Scientist: The starting design is an antibody Fv against the histone-like nucleoid-structuring protein H-NS from Halorhodospira, possibly a single domain of it.

Target sequence: MTSKQLEAINLEAFTDQELDTLEKRVAKERKRRDRSRIEEAEREIRLVAAKYGIKLEEALSDLNGRTGPSRRRVPPKYRHPHDPDTTWSGRGRTPRWIQEWEQQGGSREELRIAH

Starting design: VH: EVQLVQSGPELKKPGASVKVSCKASGYTFTRYNINWVRQAPGQGLEWMGWILTNTRVPTYADDFKGRFVFSLDTSVSTAYLQISSLKAEDTAVYYCERLGKSSNWGQGTLVTVSS VL: DIQVTQSPSSLSASVGDRVTITCITSTDIDDELNWYQQKPGKVPKLLISGASKLLPGVPSRFSGSGSGTDFTLTISSLQPEDVATYYCLQLPGPYLTFGQGTKVEIK

The predicted pose of the binder on its target:
């Protein structure tokens, strides 16, 4: 679709329901593209690891080793409510599962890992 | 082997109370949350709510706010559902579920409320 | 609160038919949807987690697809042992919601 074709779209002619449908379709396509980019990046990373005769898991383990014993790993602070292996340190960008939890009226402190 | 074993069937009169137990084994109890699910005779599954086993925080679906109370005894890896002021429409099978990337269900507890 | 609409409420099909069940959510839930099977007189069983991931031991004729708001469970070739009620469960918390269920029968 060219820029000219996009400008020809008459949004005022759409019903509210049609606008909602269009918005959802745009959002769905953007998400599909994000997944496609992530999948392609993962595929490329695996190919690079294979090129040097290493499994991806070994390469990631070695990379973690370079950040090594002189650099303390940040302990997990929150646990995903449906996947106990998914955790978040509380540092950096807020994961989507925390954002969704809070958007639906939850508090992240409900998901806190007790020590 | 992961197991959730629920207490046996209950026959109650309107106005009474009942406490259903769900004893978990085969895993670290506080790593997974416990769902409570109701199924009235001939009806579909209703999510009643859950209890976050790590923080002991219960969440109740709107229809189950009030007479329904979730609790835990982590020393014996057991979740409880208490229903007070029983009504005939509380007649159902009550399930506990450990939800994660896999799922394990209790065998269900039939609560019958009849005058 | 996230609304879930599951369709159809029931269906009847012949052995070998392709069966399709849908769940539509009121908001984008990414791939955070599970599919359950409940055979008559049995406890529910998880078939598919995260919209598309078959659990171990689930026959390959079952598949899940979709993301965002539109989700589909497909049985590529219906077998007699697939007679059950099927439910989706939306997972973004703190409130979860089952679909209304789809009762699948053999003609």
């Amino acid at each position: 679709m060219t820029s000219k074709q996009l400008e020809a779209i008459n949004l005022e002619a759409f019903t509210d329901q049609e606008l909602d449908t269009l918005e959802k379709r745009v959002a769905k396509e953007r998400k599909r593209r994000d997944r496609s980019r992530i999948e392609e990046a993962e595929r490329e990373i695996r190919l690079v690891a294979a090129k040097y005769g290493i499994k991806l898991e070994e390469a990631l383990s070695d990379l973690n080793g370079r950040t090594g014993p002189s650099r303390r790993r940040v302990p997990p602070k929150y646990r995903h409510p449906h996947d106990p292996d998914t955790t978040w340190s509380g540092r950096g960008r807020t994961p989507r599962w925390i954002q969704e939890w809070e958007q639906q009226g939850g508090s992240r402190e409900e998901l806190r890992i007790a020590h | 082997e992961v197991q959730l074993v629920q207490s046996g069937p209950e026959l109650k009169k309107p106005g009474a109370s009942v406490k259903v137990s769900c004893k978990a084994s085969g895993y670290t109890f506080t790593r997974y949350n416990i769902n409570w699910v109701r199924q009235a005779p001939g009806q579909g599954l209703e999510w009643m709510g859950w209890i976050l086993t790590n923080t002991r925080v219960p969440t109740y679906a709107d229809d189950f706010k009030g007479r329904f109370v979730f609790s835990l005894d982590t020393s014996v890896s057991t979740a409880y559902l208490q229903i007070s002021s029983l009504k005939a429409e509380d007649t159902a099978v009550y399930y506990c579920e450990r939800l994660g990337k896999s799922s394990n269900w209790g065998q269900g507890t039939l609560v019958t409320v009849s005058s | 609160d996230i609304q879930v609409t599951q369709s159809p409420s029931s269906l009847s099909a012949s052995v070998g038919d392709r069966v399709t069940i849908t769940c539509i959510t009121s908001t984008d839930i990414d791939d955070e949807l599970n599919w359950y099977q409940q055979k008559p007189g049995k406890v529910p069983k998880l078939l598919i987690s995260g919209a598309s991931k078959l659990l171990p031991g689930v026959p390959s004729r079952f598949s899940g697809s979709g993301s965002g708001t539109d989700f589909t469970l497909t049985i590529s070739s219906l077998q007699p042992e697939d007679v059950a009620t099927y439910y989706c469960l939306q997972l973004p918390g703190p409130y979860l919601t089952f679909g209304q269920g789809t009762k699948v029968e053999i003609k």

With residues numbered sequentially along each chain, how does it sit?

Colleague: Every structure and binding effect here is inferred by computation, not observed. The antibody covers the target's loop from Arg79 to Asp85 and the nearby stretch from Arg96 to Ala114. Heavy-chain Trp50 and light-chain Leu91 and Leu96 gather around target His82. Heavy-chain Trp50 and Leu52 and light-chain Pro94 lie against target Trp101. Salt bridges join heavy-chain Arg31 to target Asp85, heavy-chain Lys101 to target Asp83, and light-chain Asp30 to target Arg96. Like charges also meet: heavy-chain Arg31 is near target Arg79, and light-chain Glu32 is near target Glu100.

Scientist: What happens with heavy-chain glycine 100 to glutamate?

Colleague: That mutant is disfavored by the calculation. Gly100, in CDR-H3, only grazes target His82, and with glutamate the complex has no reliable modelled arrangement. A side chain may crowd this spot, or the loop may need a backbone shape that glycine adopts most easily. The starting design remains the current lead.

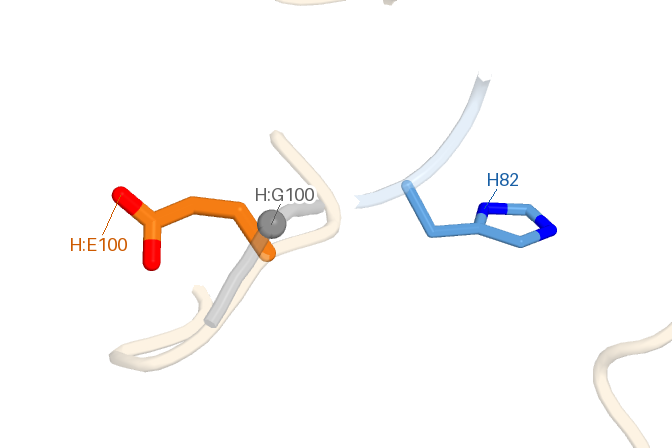
Heavy-chain glycine 100 to glutamate beside target His82, with the old residue gray, the new one orange and the target blue. In every panel, a dashed line is a polar contact in that particular model; the discussion ignores those that don't recur across predictions.

Scientist: And heavy-chain glycine 100 to alanine?

Colleague: It comes out behind in the prediction. Alanine adds only a methyl group near target His82, yet the docking becomes uncertain. That suggests glutamate's charge is not the whole problem.

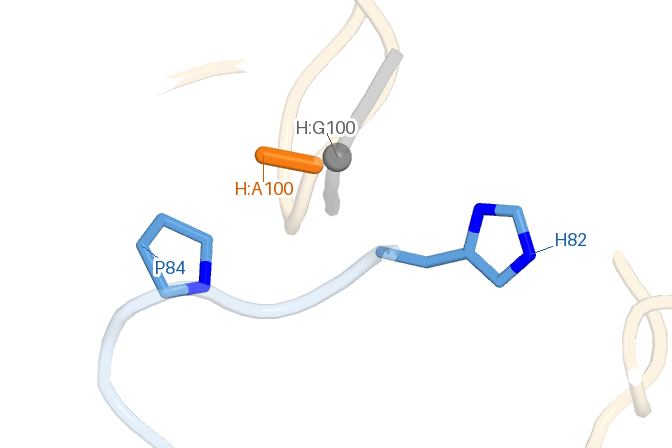
Heavy-chain glycine 100 to alanine, with target His82 and Pro84.

Scientist: What about heavy-chain asparagine 54 to leucine?

Colleague: The predicted effect is negative. Asn54, in CDR-H2, rests against target Ile113 and hydrogen-bonds to the backbone of target Ala114. Leucine is similar in size, but its side chain cannot form hydrogen bonds. The mutant has no dependable placement, so I infer that the polar link matters.

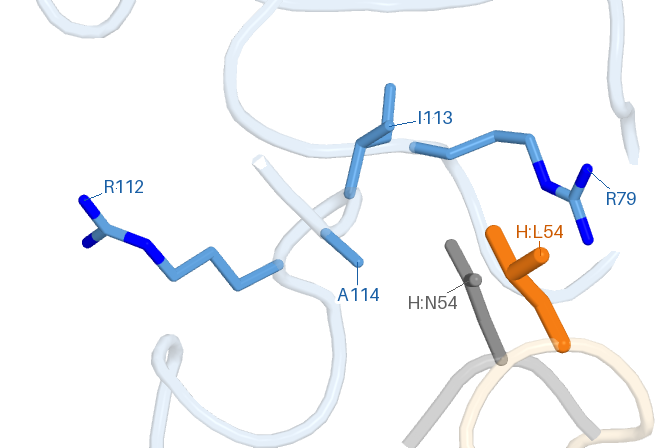
Heavy-chain asparagine 54 to leucine, with target Arg79, Arg112, Ile113 and Ala114.

Scientist: How does light-chain leucine 91 to glutamine fare?

Colleague: It is predicted to diminish binding. Leu91, in CDR-L3, lies against target His82 and hydrogen-bonds to it through its own backbone. Glutamine could in principle keep that bond, but no convincing complex emerges. Leucine's branched, nonpolar shape probably suits the histidine ring better.

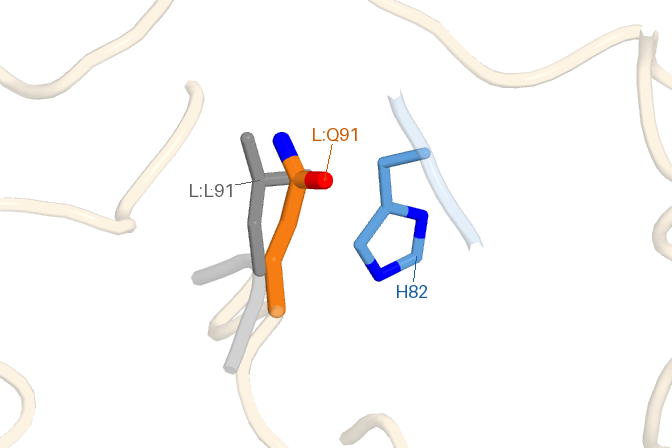
Light-chain leucine 91 to glutamine, with target His82.

Scientist: And light-chain leucine 96 to proline?

Colleague: The calculation disfavors it. Leu96 is another CDR-L3 residue touching target His82, and the mutant's position on the target is unclear. Proline has less reach and restricts the backbone, so it may both remove the contact and distort the loop.

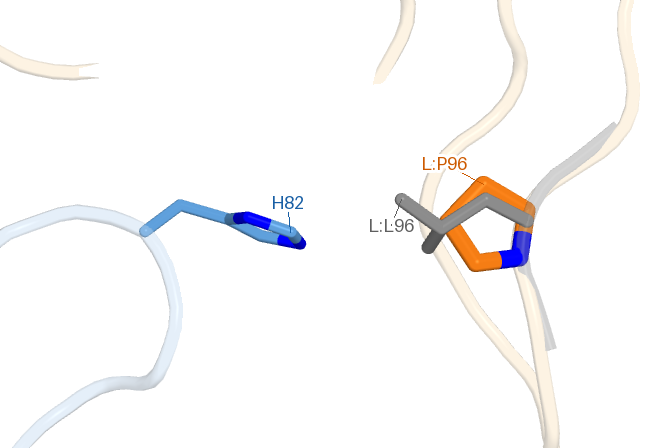
Light-chain leucine 96 to proline near target His82, with the mutant laid onto the earlier design's pose.

Scientist: What does heavy-chain asparagine 33 to threonine do?

Colleague: This mutant falls behind the current lead in the prediction. Asn33, in CDR-H1, hydrogen-bonds to the backbone of target Pro81. Threonine is polar too, but shorter, and its hydroxyl may not reach. The modelled complex is too uncertain to confirm that.

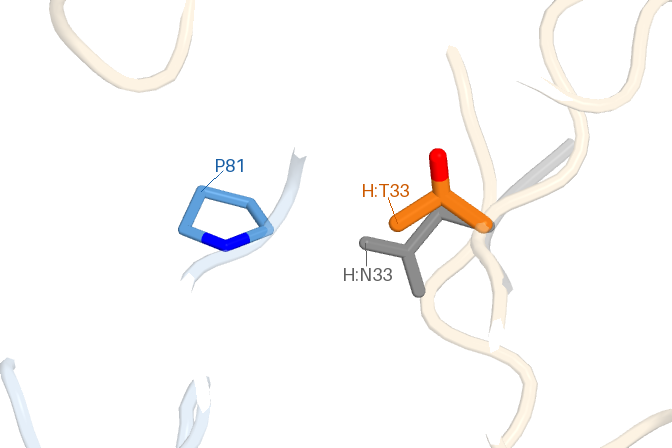
Heavy-chain asparagine 33 to threonine, with target Pro81.

Scientist: What about light-chain isoleucine 29 to phenylalanine?

Colleague: Its predicted effect is negative. Ile29 has no persistent contact with the target, and the mutant gives no trustworthy docking, so contacts don't explain this. The position often points inward to support CDR-L1, where a bulky ring might disturb the loop.

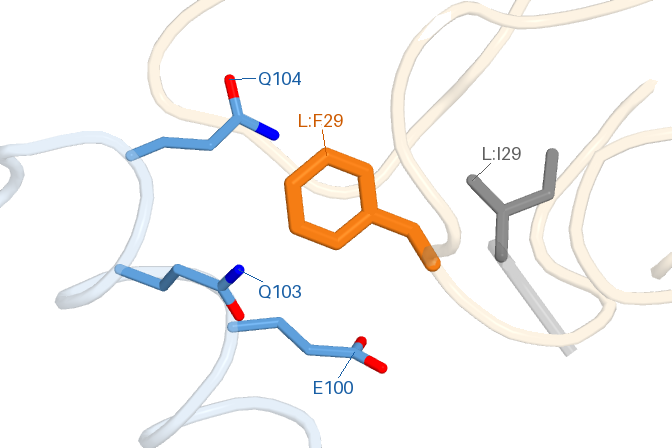
Light-chain isoleucine 29 to phenylalanine, with target Glu100, Gln103 and Gln104.

Scientist: And light-chain leucine 91 to methionine?

Colleague: It is disfavored by the calculation. Leucine's snug contact with target His82 gives way to an unresolved arrangement. Methionine is nonpolar but, like glutamine, lacks leucine's fork, so the two results suggest that shape matters beyond hydrophobicity.

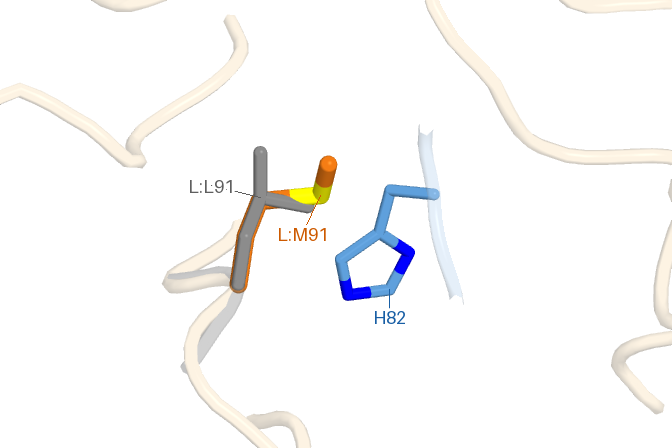
Light-chain leucine 91 to methionine near target His82, with the mutant laid onto the earlier design's pose.

Scientist: How about light-chain tyrosine 95 to glutamate?

Colleague: The prediction is essentially unchanged. Tyr95, in CDR-L3, only brushes target Gln104, and glutamate makes no lasting contact. Little seems to be lost or gained, and the current lead keeps its tyrosine.

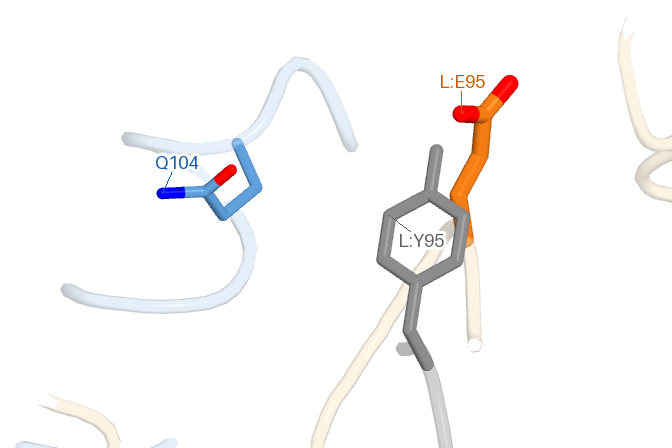
Light-chain tyrosine 95 to glutamate, with target Gln104.

Scientist: What happens with heavy-chain glycine 100 to threonine?

Colleague: It is predicted to diminish binding. In place of glycine's faint touch on target His82, there is no well-defined complex. Threonine branches right beside the backbone, which would be awkward in either a cramped site or a tight turn.

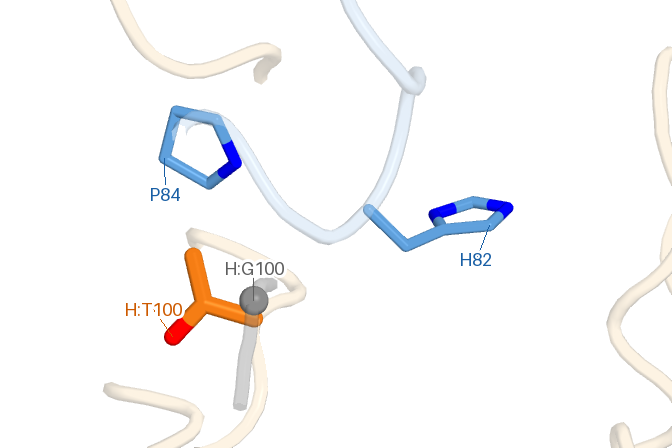
Heavy-chain glycine 100 to threonine, with target His82 and Pro84.

Scientist: And heavy-chain glycine 100 to arginine?

Colleague: That comes out behind in the prediction. A positive charge might seem to suit target Asp83 and Asp85, just along the loop from His82, but the mutant cannot be placed reliably. Acidic, small, polar and basic replacements all lose to glycine, which points to limited space or backbone geometry.

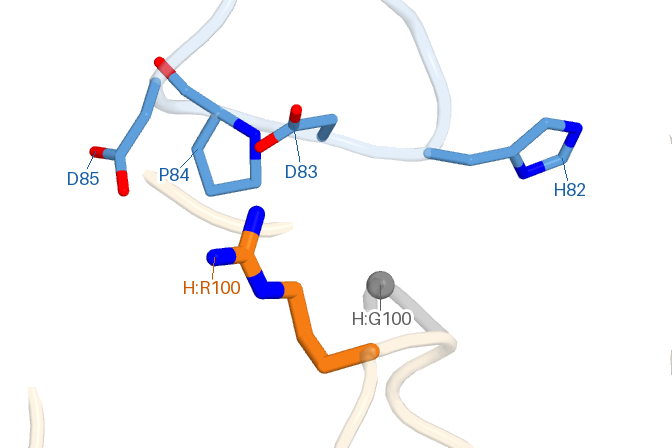
Heavy-chain glycine 100 to arginine near target His82, Asp83, Pro84 and Asp85, with the mutant laid onto the earlier design's pose.

Scientist: What about light-chain aspartate 31 to glutamine?

Colleague: The calculation favors it, and this mutant becomes the current lead. Neither residue keeps a contact with the target, so there is no direct explanation. Removing a negative charge between light-chain Asp30 and Glu32 might ease repulsion within CDR-L1, but that is conjecture.

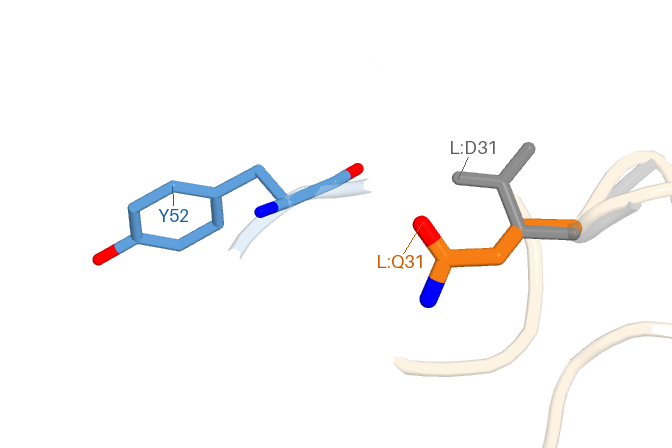
Light-chain aspartate 31 to glutamine, with target Tyr52 and the old binder laid onto the new pose.

Scientist: On that lead, what does light-chain proline 94 to lysine do?

Colleague: It is predicted to boost binding by a large margin. Pro94, in CDR-L3, lies against target Trp101, Gln104 and Gly106. Lysine keeps the Trp101 and Gly106 contacts, makes a backbone hydrogen bond to Gln104, and forms a salt bridge with target Glu110. It probably suits the site because its hydrocarbon stem can lie along the tryptophan while its charged tip reaches the acid.

Other residues adjust too. Light-chain Tyr95 now rests on target Gln104 and bonds to it through its backbone, while light-chain Ile2 loses touch with Gln104. Light-chain Asp28 gains a backbone hydrogen bond to target Arg96. Lys94 joins Gln31 in the current lead.

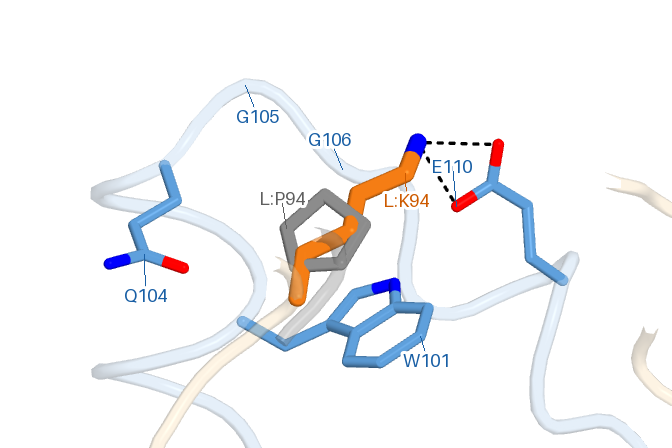
Light-chain proline 94 to lysine, with target Trp101, Gln104, Gly105, Gly106 and Glu110.

Scientist: And light-chain proline 92 to asparagine?

Colleague: It comes out ahead in the prediction and is carried into the current lead. Pro92 only skims target Glu100 and Gln104. Asparagine sits against Glu100 and hydrogen-bonds to it, while its backbone bonds to Gln104. Proline has no hydrogen-bond donor, so supplying donors to this polar helix face plausibly helps. Light-chain Glu32 also loses its close approach to target Glu100 and gains a hydrogen bond to target His80, and light-chain Asp30 settles against target Arg96.

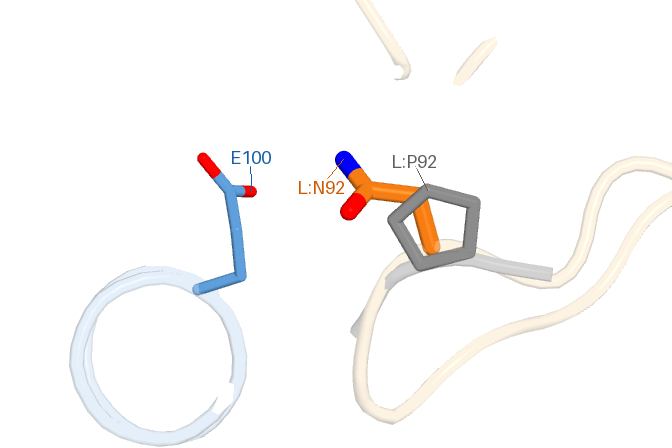
Light-chain proline 92 to asparagine, with target Glu100.

Scientist: What about heavy-chain valine 57 to tyrosine?

Colleague: The predicted effect is negative, so valine stays. Both residues touch target Glu110 from CDR-H2, but the mutant loses contacts elsewhere. Heavy-chain Asn54 gives up its hydrogen bond to the target backbone, which in the current lead is at Arg112. The salt bridge from heavy-chain Lys101 to target Asp83 goes, as does the bond from light-chain Glu32 to target His80. The larger ring may nudge the whole antibody out of position.

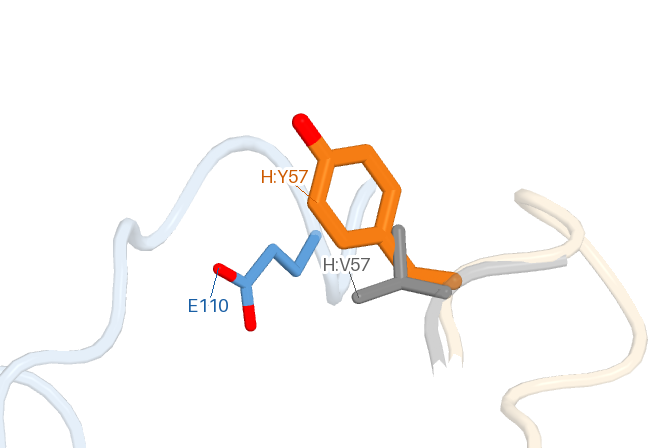
Heavy-chain valine 57 to tyrosine, with target Glu110.

Scientist: Which design is best overall?

Colleague: The one with three light-chain edits: aspartate 31 to glutamine, proline 94 to lysine and proline 92 to asparagine. It comes out far ahead of the start in the prediction, with a confidently modelled interface.

Final design: VH: EVQLVQSGPELKKPGASVKVSCKASGYTFTRYNINWVRQAPGQGLEWMGWILTNTRVPTYADDFKGRFVFSLDTSVSTAYLQISSLKAEDTAVYYCERLGKSSNWGQGTLVTVSS VL: DIQVTQSPSSLSASVGDRVTITCITSTDIDQELNWYQQKPGKVPKLLISGASKLLPGVPSRFSGSGSGTDFTLTISSLQPEDVATYYCLQLNGKYLTFGQGTKVEIK

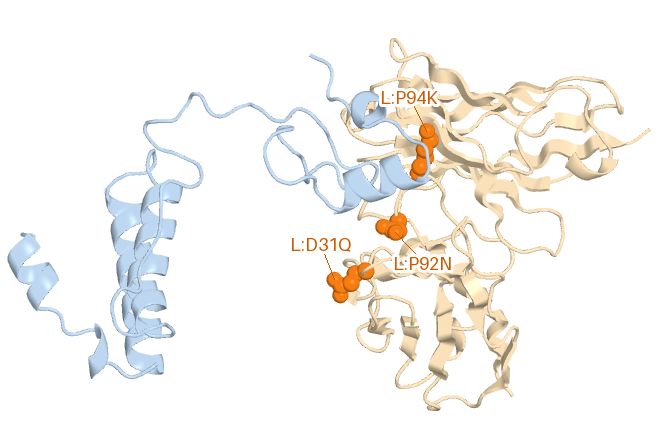
The whole final complex, with the target pale blue, the binder pale orange and the side chains that differ from the start as orange spheres.

Scientist: So what does this target want from a binder?

Colleague: At the target's Pro81 and His82, the predictions favor a close fit: glycine at heavy-chain 100, asparagine at heavy-chain 33, and leucine at light-chain 91 and 96. Leu96 is preferred over proline even though its direct contact is absent from the final model. Heavy-chain Trp50 and Leu52 cover target Trp101, and salt bridges hold target Asp83, Asp85 and Arg96, though those binder residues are not varied here.

Around target Glu100, Gln104 and Glu110, the predictions favor polar partners over prolines in CDR-L3, above all lysine at light-chain 94, along with asparagine at 92. They also prefer asparagine at heavy-chain 54 to meet the target's backbone and, for unclear reasons, glutamine at light-chain 31. They argue against adding a side chain at heavy-chain 100, trading away leucine's shape beside target His82, replacing heavy-chain Asn33 with threonine or Asn54 with leucine, and putting a large aromatic ring at light-chain 29 or heavy-chain 57.